# Fitting an antibody to a charged helical face of a DUF732 protein

A surface that puts acidic and basic side chains beside small polar residues and exposed hydrocarbon is awkward to bind. A partner has to cover the greasy parts while replacing the hydrogen bonds that polar groups give up on leaving water. That was the problem posed by this mostly helical site on a DUF732 domain-containing protein from Prochlorococcus.

Target sequence: MKSFLFLLFLFSNSLYPVFSQSNLLESVKKNPNEARNICNKFREFNSKGISASSDKAIEYISKRNKLTPVNAEIFSIYVIGLHCPDII

Starting antibody Fv: VH: EVQLVESGGGLVKPGGSLRLSCAASGFTFPNAKMHWVRQTPEKRLEWVATINVLGIFKYFPDSVKGRFTISRDNAKNSLYLQMNSLRAEDTAVYYCARFPVVPFDPNIDENKVWGQGTTVTVSS VL: DIVMTQTPLSLSVTPGQPASISCKSSQRDPDPDYKSRVNWYLQKPGQSPQLLIYYVSNRASGVPDRFSGSGSGTDFTLKISRVEAEDVGVYYCMQKLNNLITFGGGTKVEIK

Backbone model:
Amino acid sequence: MKSFLFLLFLFSNSLYPVFSQSNLLESVKKNPNEARNICNKFREFNSKGISASSDKAIEYISKRNKLTPVNAEIFSIYVIGLHCPDII
Amino acid sequence: EVQLVESGGGLVKPGGSLRLSCAASGFTFPNAKMHWVRQTPEKRLEWVATINVLGIFKYFPDSVKGRFTISRDNAKNSLYLQMNSLRAEDTAVYYCARFPVVPFDPNIDENKVWGQGTTVTVSS
Amino acid sequence: DIVMTQTPLSLSVTPGQPASISCKSSQRDPDPDYKSRVNWYLQKPGQSPQLLIYYVSNRASGVPDRFSGSGSGTDFTLKISRVEAEDVGVYYCMQKLNNLITFGGGTKVEIK
Repeated sequence: MKSFLFLLFLFSNSLYPVFSQSNLLESVKKNPNEARNICNKFREFNSKGISASSDKAIEYISKRNKLTPVNAEIFSIYVIGLHCPDII
Repeated sequence: EVQLVESGGGLVKPGGSLRLSCAASGFTFPNAKMHWVRQTPEKRLEWVATINVLGIFKYFPDSVKGRFTISRDNAKNSLYLQMNSLRAEDTAVYYCARFPVVPFDPNIDENKVWGQGTTVTVSS
Repeated sequence: DIVMTQTPLSLSVTPGQPASISCKSSQRDPDPDYKSRVNWYLQKPGQSPQLLIYYVSNRASGVPDRFSGSGSGTDFTLKISRVEAEDVGVYYCMQKLNNLITFGGGTKVEIK
């Protein structure tokens, strides 16, 4: 999404979060308790027949973690791969 | 402007193979989940394949699973559909497309685009 | 395994009159707290499908407000409050459930 910052990379830094893909992976590694909580939510989704890679799950992570949809998808892939590879 | 251009369609005999390409421009292709959709001669729209932004997760309907594969080259802004073991019922116009992922999408102009299509005819 | 049943198959409408198109899904979204992923497309003669409505009721950019979408559960509706000549073509609903995508059979809208 081209929306990630651009609107956002102007000079009022308190209003514009800055993300990169390496920062997402480091965020997952640094916050194992949060990753565990997200894995539990993904297990809840799976129990209802909802895939963690579905648009619904991506939207949930996007809102929860204040990420663009693309970054929410990437973040979720990292969480699953590092903490809950059994998630569908 | 935002553009998707399909190519690689043609006439092929049953059991044959084709590789379709989709060239993307005007948006950040590596950030886009991409899809293939086909339109049959009867004008039905049928989803064919989905690939995620990293190219890791790929999804197909049962009708093409095992015969079709989807891939992307993010450095070339290109999406591909490899179609093997083609059948008469695979005859269609093939589109590459994007779909909105969230409600109230601020980037809807990029997330609503379909290409113009490329025609695949599978006939003896 | 999702089926989207779209009715009617065709519609002849006097200009300025309303039109309504229905889609019924064979499967309910299992989580009622999340908005259904139902889109509506218009394919004008000789063109690719174009998005009109996404997430049941959200108009895409540039779509006139005479188009509106509604519905929940398994039943979804597209309404055109006053049909204009530029609205002719084939309308398709689409549902995305998990990673599976299904289109309705289409509704041809003509001006009579």

Numbering runs sequentially along each chain and follows no antibody scheme. Nothing was measured: the structures were predicted, and each effect on binding was a computational judgement of the modelled interface.

## Round 1: heavy K33H/N52A/N107A

Heavy Lys33 formed a salt bridge with target Asp55, heavy Asn52 grazed target Glu73 and Ile77, and heavy Asn107 had no consistent partner. Replacing all three was predicted to impair binding.

The variant could not be placed reliably on the target. Histidine is shorter than lysine and mostly neutral, so losing the salt bridge was a plausible cause, though that change was not tested alone.

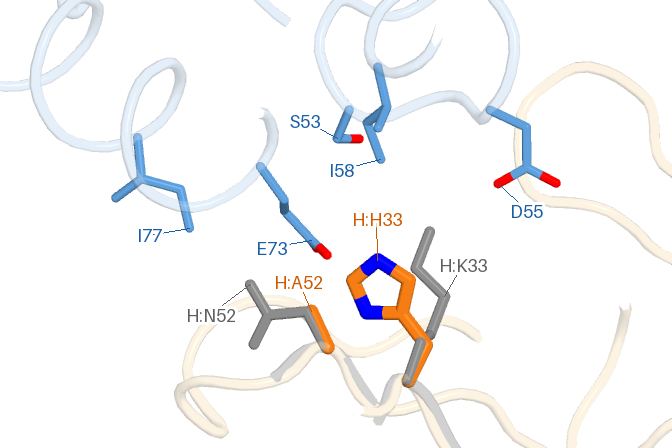
Heavy K33H/N52A laid onto the earlier pose, with old side chains gray, new ones orange, and target residues including Asp55, Glu73 and Ile77 blue. Throughout, dashed lines are the polar contacts of just the one model drawn; the text goes by what most predictions agree on, which may be fewer bonds.

## Round 2: light Y34P

Light Tyr34, in CDR-L1, rested against target Lys56. With proline there, the design ranked about the same, and the change was not kept.

Proline made no lasting contact, suggesting that the tyrosine's packing had contributed little.

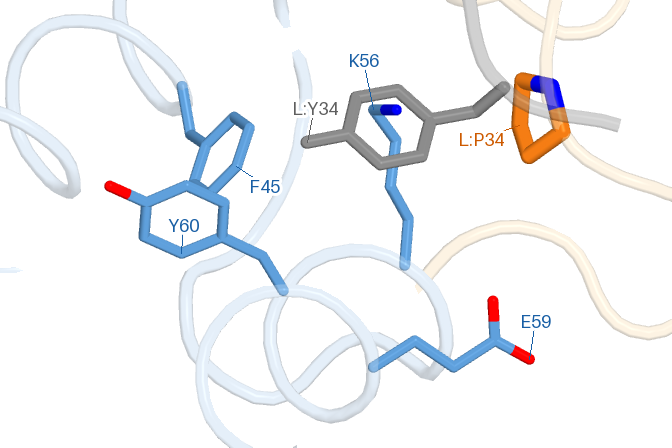
Light Y34P with target Phe45, Lys56, Glu59 and Tyr60.

## Round 3: heavy E110N and light N98Y

Heavy Glu110 had no stable target contact. Light Asn98, in CDR-L3, hydrogen-bonded to the backbone of target Gly49 and Ser51 and lay against Ile50 between them. The two changes were expected to hurt.

No dependable binding geometry emerged. A bulky tyrosine probably could not reproduce the small amide's bonds to that loop, although the heavy-chain change may have contributed.

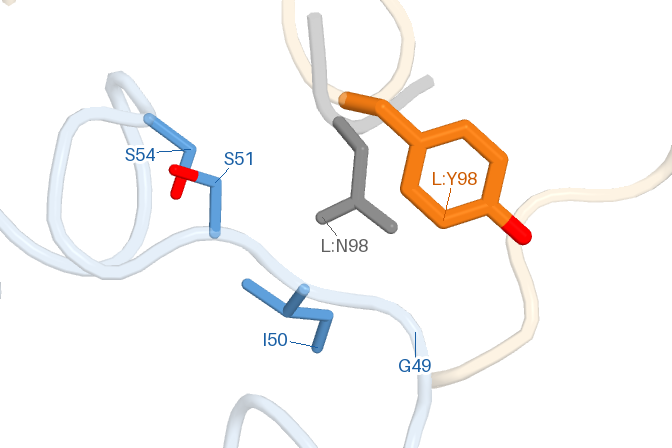
Light N98Y with target Gly49, Ile50, Ser51 and Ser54.

## Round 4: heavy V53M and light N98S/N99T

Heavy Val53 sat against target Val70, Glu73 and Ile74. Light Asn98 held the target loop's backbone, and light Asn99 hydrogen-bonded to target Ser53. The variant ranked lower than the running best.

Its placement was uncertain. Methionine might have crowded the helix, or the shorter serine and threonine might have missed their partners.

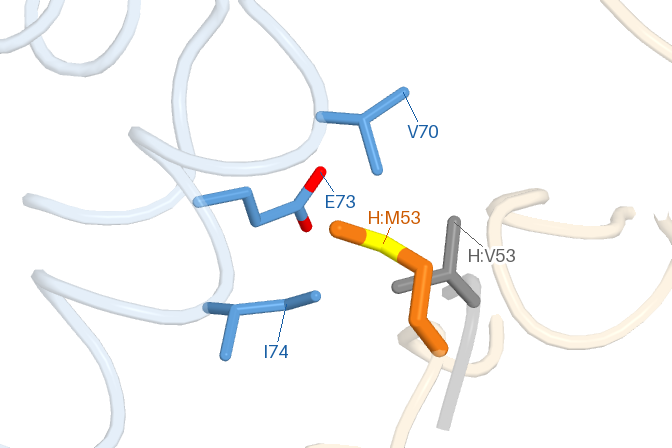
Heavy V53M with target Val70, Glu73 and Ile74.

## Round 5: light N98Q

This change kept the amide with which light Asn98 bonded to target Gly49 and Ser51, but added a methylene. It was predicted to diminish binding sharply.

The model offered no trustworthy pose. Backbone groups cannot adjust as freely as side chains, so the likely requirement was an amide at just the right reach. That would also fit the variants carrying tyrosine or serine.

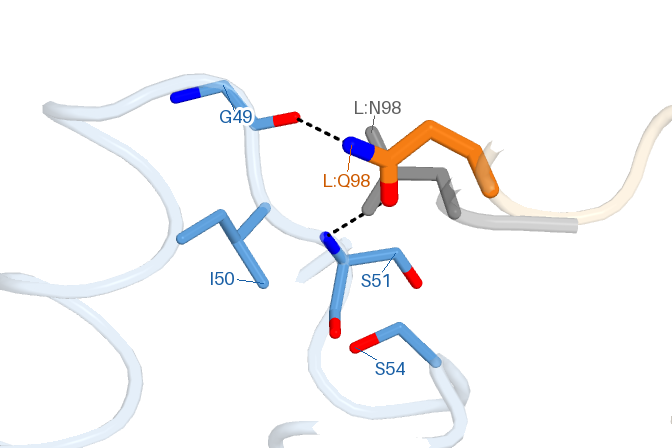
Light N98Q with target Gly49, Ile50, Ser51 and Ser54.

## Round 6: heavy F57Y/V101A and light P30D

Heavy Phe57 touched target Ser53, heavy Val101 brushed target Asp55, Ile58 and Pro69, and light Pro30 leaned on target Ile50. Predicted binding was essentially unchanged, so the starting design remained the running best.

Heavy Tyr57 reached target Ile77 as well as Ser53, while heavy Ala101 and light Asp30 had no regular partners. Target Glu59 lost its packing with heavy Val102 and its salt bridge with light Arg37, and light Asn98 came off target Ile50. Either gains offset losses or these contacts mattered little.

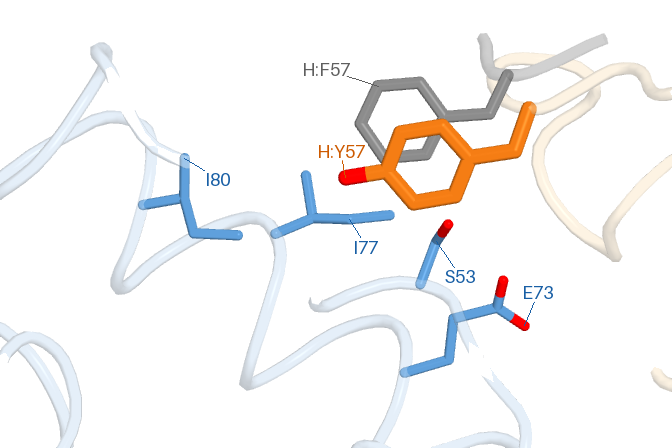
Heavy F57Y with target Ser53, Glu73, Ile77 and Ile80.

## Round 7: heavy Y59W/N107S and light N98S

Heavy Tyr59 hydrogen-bonded to target Ser53, heavy Asn107 made no persistent contact, and light Asn98 bonded to the target loop. This combination ranked lower.

The new contacts could not be assigned. Tryptophan lacks tyrosine's hydroxyl and serine lacks asparagine's reach, so either could have broken a hydrogen bond.

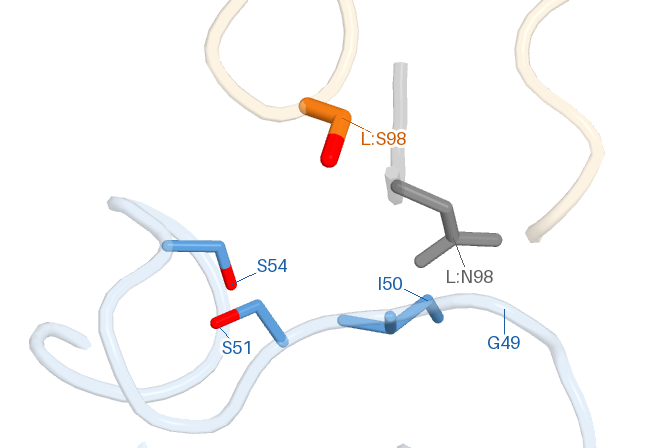
Light N98S with target Gly49, Ile50, Ser51 and Ser54.

## Round 8: heavy N31F and light D29L

Heavy Asn31 lay against target Val70, and light Asp29 formed a salt bridge with target Lys56. Making both hydrophobic was expected to hurt badly.

No reliable complex resulted. Leucine cannot pair with lysine's charge, and phenylalanine may have been too large for its spot, but the effects could not be separated.

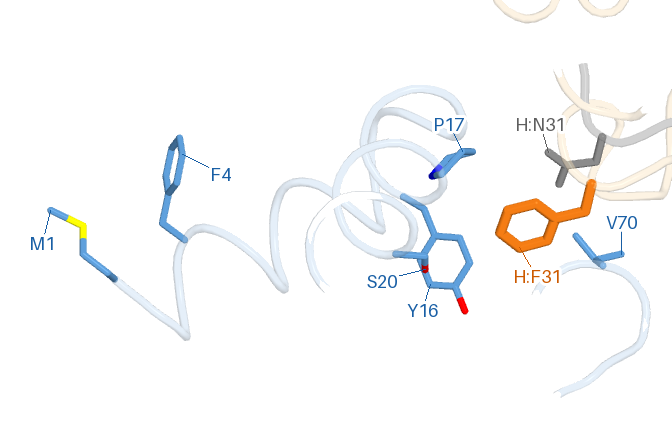
Heavy N31F with target residues including Phe4, Tyr16, Pro17 and Val70.

## Round 9: light K96Y

Light Lys96, in CDR-L3, both packed against target Asp55 and formed a salt bridge with it. Tyrosine here was predicted to impair binding.

Although the pose was unresolved, this lone change suggested that the carboxylate needed a positive partner, which a neutral ring could not supply.

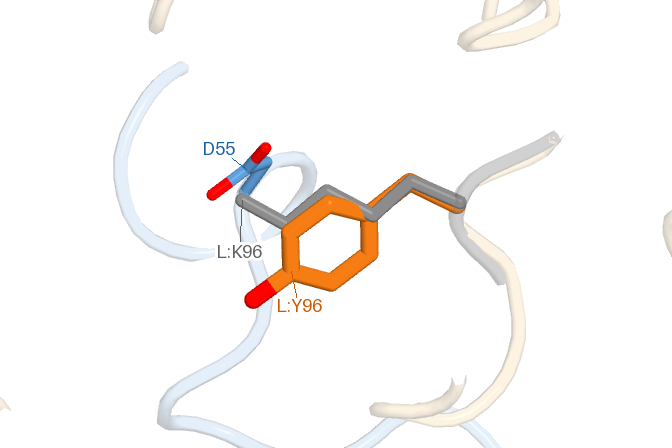
Light K96Y laid onto the earlier pose, with target Asp55.

## Round 10: heavy V102F/P103Y

In CDR-H3, heavy Val102 contacted target Glu59 and Pro69, and heavy Pro103 met the same glutamate. The aromatic pair was predicted to improve binding and became the running best.

Heavy Phe102 spread across target Ile58, Glu59, Ser62 and Pro69. Heavy Tyr103 only skimmed target Glu59, which lost its salbridge with light Arg37. The phenyl ring probably covered nonpolar surface that valine could not reach, though neither change was isolated.

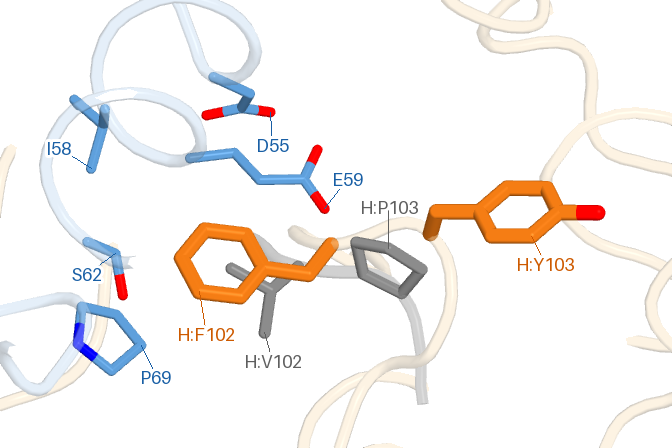
Heavy V102F/P103Y with target Asp55, Ile58, Glu59, Ser62 and Pro69.

## Round 11: light D31L/K35R

In the new running best, light Asp31 rested on target Ile50 and light Lys35 lightly touched target Lys56. Changing both made the design rank lower.

There was no firm pose to inspect. Removing a negative charge near the target's lysine may have cost more than leucine could gain in packing.

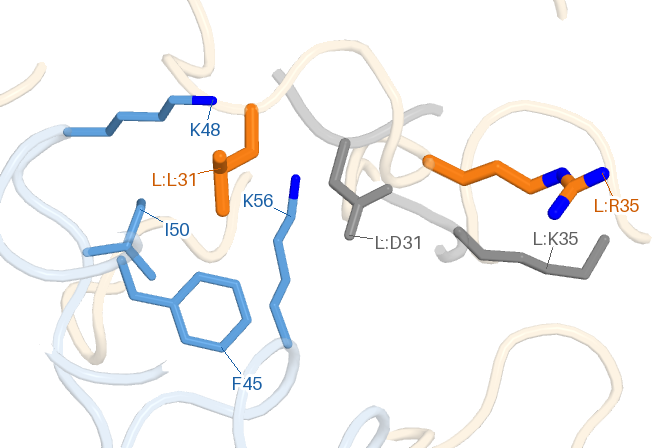
Light D31L/K35R with target Phe45, Lys48, Ile50 and Lys56.

## Round 12: heavy F29H

Heavy Phe29, in CDR-H1, had no sustained contact with the target. Histidine was predicted to boost binding greatly and was carried forward.

It did not engage the target either. Elsewhere, heavy Lys33 gained a hydrogen bond to the backbone of target Ser53, light Pro30 settled against target Ile50, and heavy Asn31 left target Val70. This position usually supports the loop from within, so the effect may have been indirect. The contacts did not explain its size.

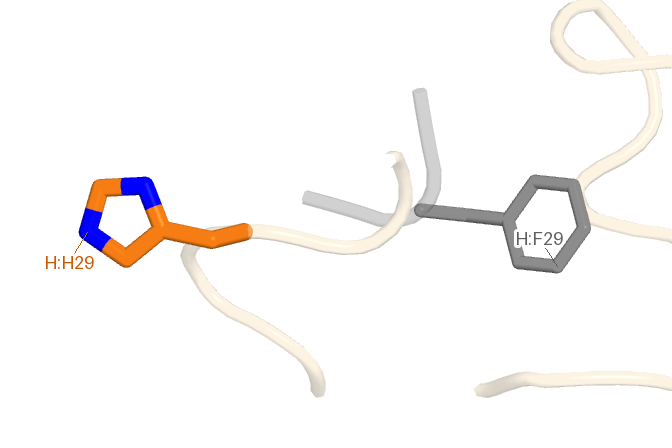
Heavy F29H, with the old binder laid onto the new pose and no target residue near enough to draw.

## Round 13: heavy H29F/A32P and light Y34W

This round restored heavy Phe29, put proline at heavy Ala32, which grazed target Val70, and enlarged light Tyr34. Neither heavy His29 nor light Tyr34 had a stable target contact at this point. The set was expected to help and became the running best.

Heavy Pro32 just brushed target Glu73, and neither aromatic residue found a lasting partner. However, the backbones of heavy Lys33 and Val53 gained hydrogen bonds to target Glu73, and heavy Asn52 closed onto target Ile77. Proline may have stiffened CDR-H1 in a useful shape, but it was not tested alone. In this combination, heavy His29 was evidently dispensable.

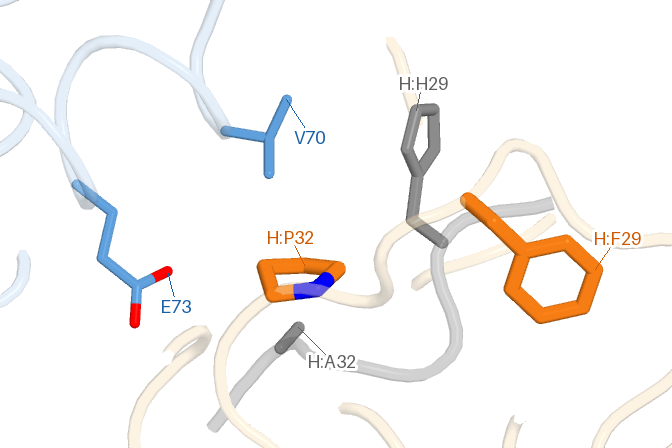
Heavy H29F/A32P with target Val70 and Glu73.

## Round 14: heavy V53A/F102Y and light N98S

Heavy Val53 lay on target Glu73 and Ile74, with its backbone bonded to the glutamate. Heavy Phe102 covered the patch around target Ile58 and Pro69, and light Asn98 gripped the target loop. The variant ranked far lower.

Its orientation was undetermined. Alanine may have left a gap, tyrosine may have buried an unpaired hydroxyl, and serine may have lost the loop bonds.

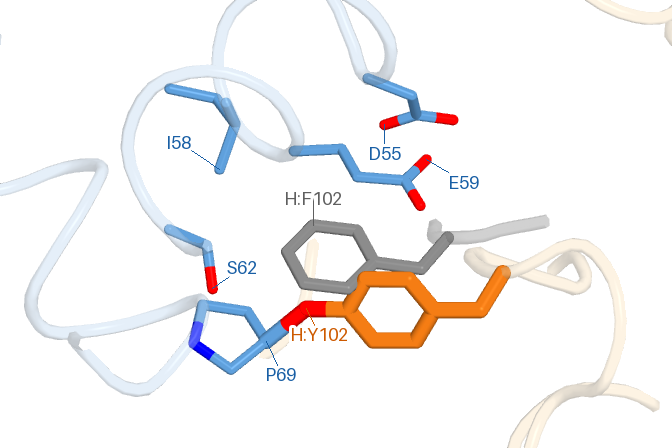
Heavy F102Y with target Asp55, Ile58, Glu59, Ser62 and Pro69.

## Round 15: heavy Y59Q

Heavy Tyr59, in CDR-H2, still hydrogen-bonded to target Ser53. Glutamine was predicted to diminish binding and was not kept.

It had no consistent partner, and heavy Asn52 and Phe57 lost their packing on target Ile77 and Ile80, respectively. New contacts from light Trp34, Arg37 and Asn99 to target Lys56, Asp55 and Ser51 did not compensate. Tyrosine's rigid reach probably helped seat CDR-H2.

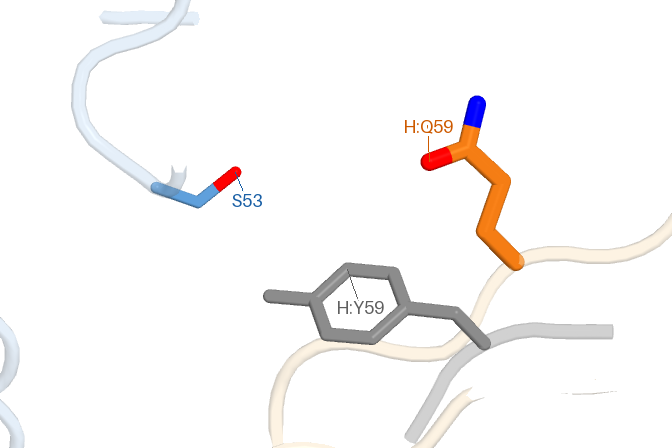
Heavy Y59Q with target Ser53.

## The final design and what this target wants

The overall best came from round 13 and ranked far higher than the start. It carried heavy A32P/V102F/P103Y and light Y34W.

Final sequence: VH: EVQLVESGGGLVKPGGSLRLSCAASGFTFPNPKMHWVRQTPEKRLEWVATINVLGIFKYFPDSVKGRFTISRDNAKNSLYLQMNSLRAEDTAVYYCARFPVFYFDPNIDENKVWGQGTTVTVSS VL: DIVMTQTPLSLSVTPGQPASISCKSSQRDPDPDWKSRVNWYLQKPGQSPQLLIYYVSNRASGVPDRFSGSGSGTDFTLKISRVEAEDVGVYYCMQKLNNLITFGGGTKVEIK

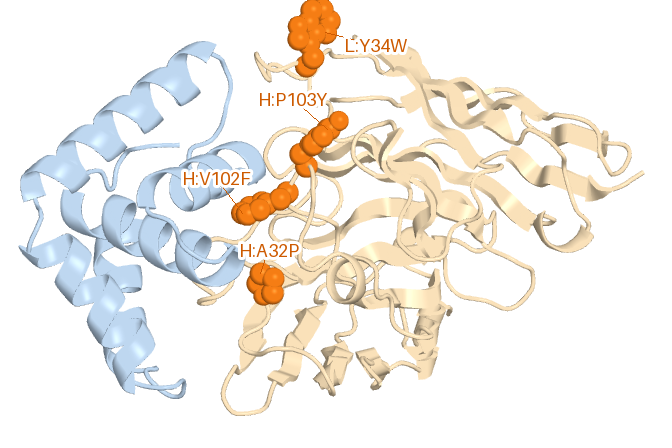
The final complex, with the target pale blue, the binder pale orange and side chains that differ from the start as orange spheres.

The predictions favored keeping a precise polar core: asparagine at light 98 for the backbone of target Gly49 and Ser51, tyrosine at heavy 59 for target Ser53, and lysine at light 96 for target Asp55. Single changes supported each of these. In the confidently modelled final interface, heavy Lys33 also paired with target Asp55, light Asn99 bonded to target Ser53, and light Asp31 and Asp33 paired with target Lys56.

Around that core, the favored design supplied hydrophobic cover. Heavy Phe102 spanned target Ile58 and Pro69, while heavy Val53, Leu54 and Phe57 lined the helix bearing target Ile74, Ile77 and Ile80. Heavy Ile56, never varied, met target Phe6, Phe9 and Leu10. CDR-H1 seemed to reward changes in shape, and light 34 appeared tolerant.

The predictions argued against resizing light Asn98, replacing heavy Tyr59, or removing the charges facing target Asp55 and, less certainly, Lys56.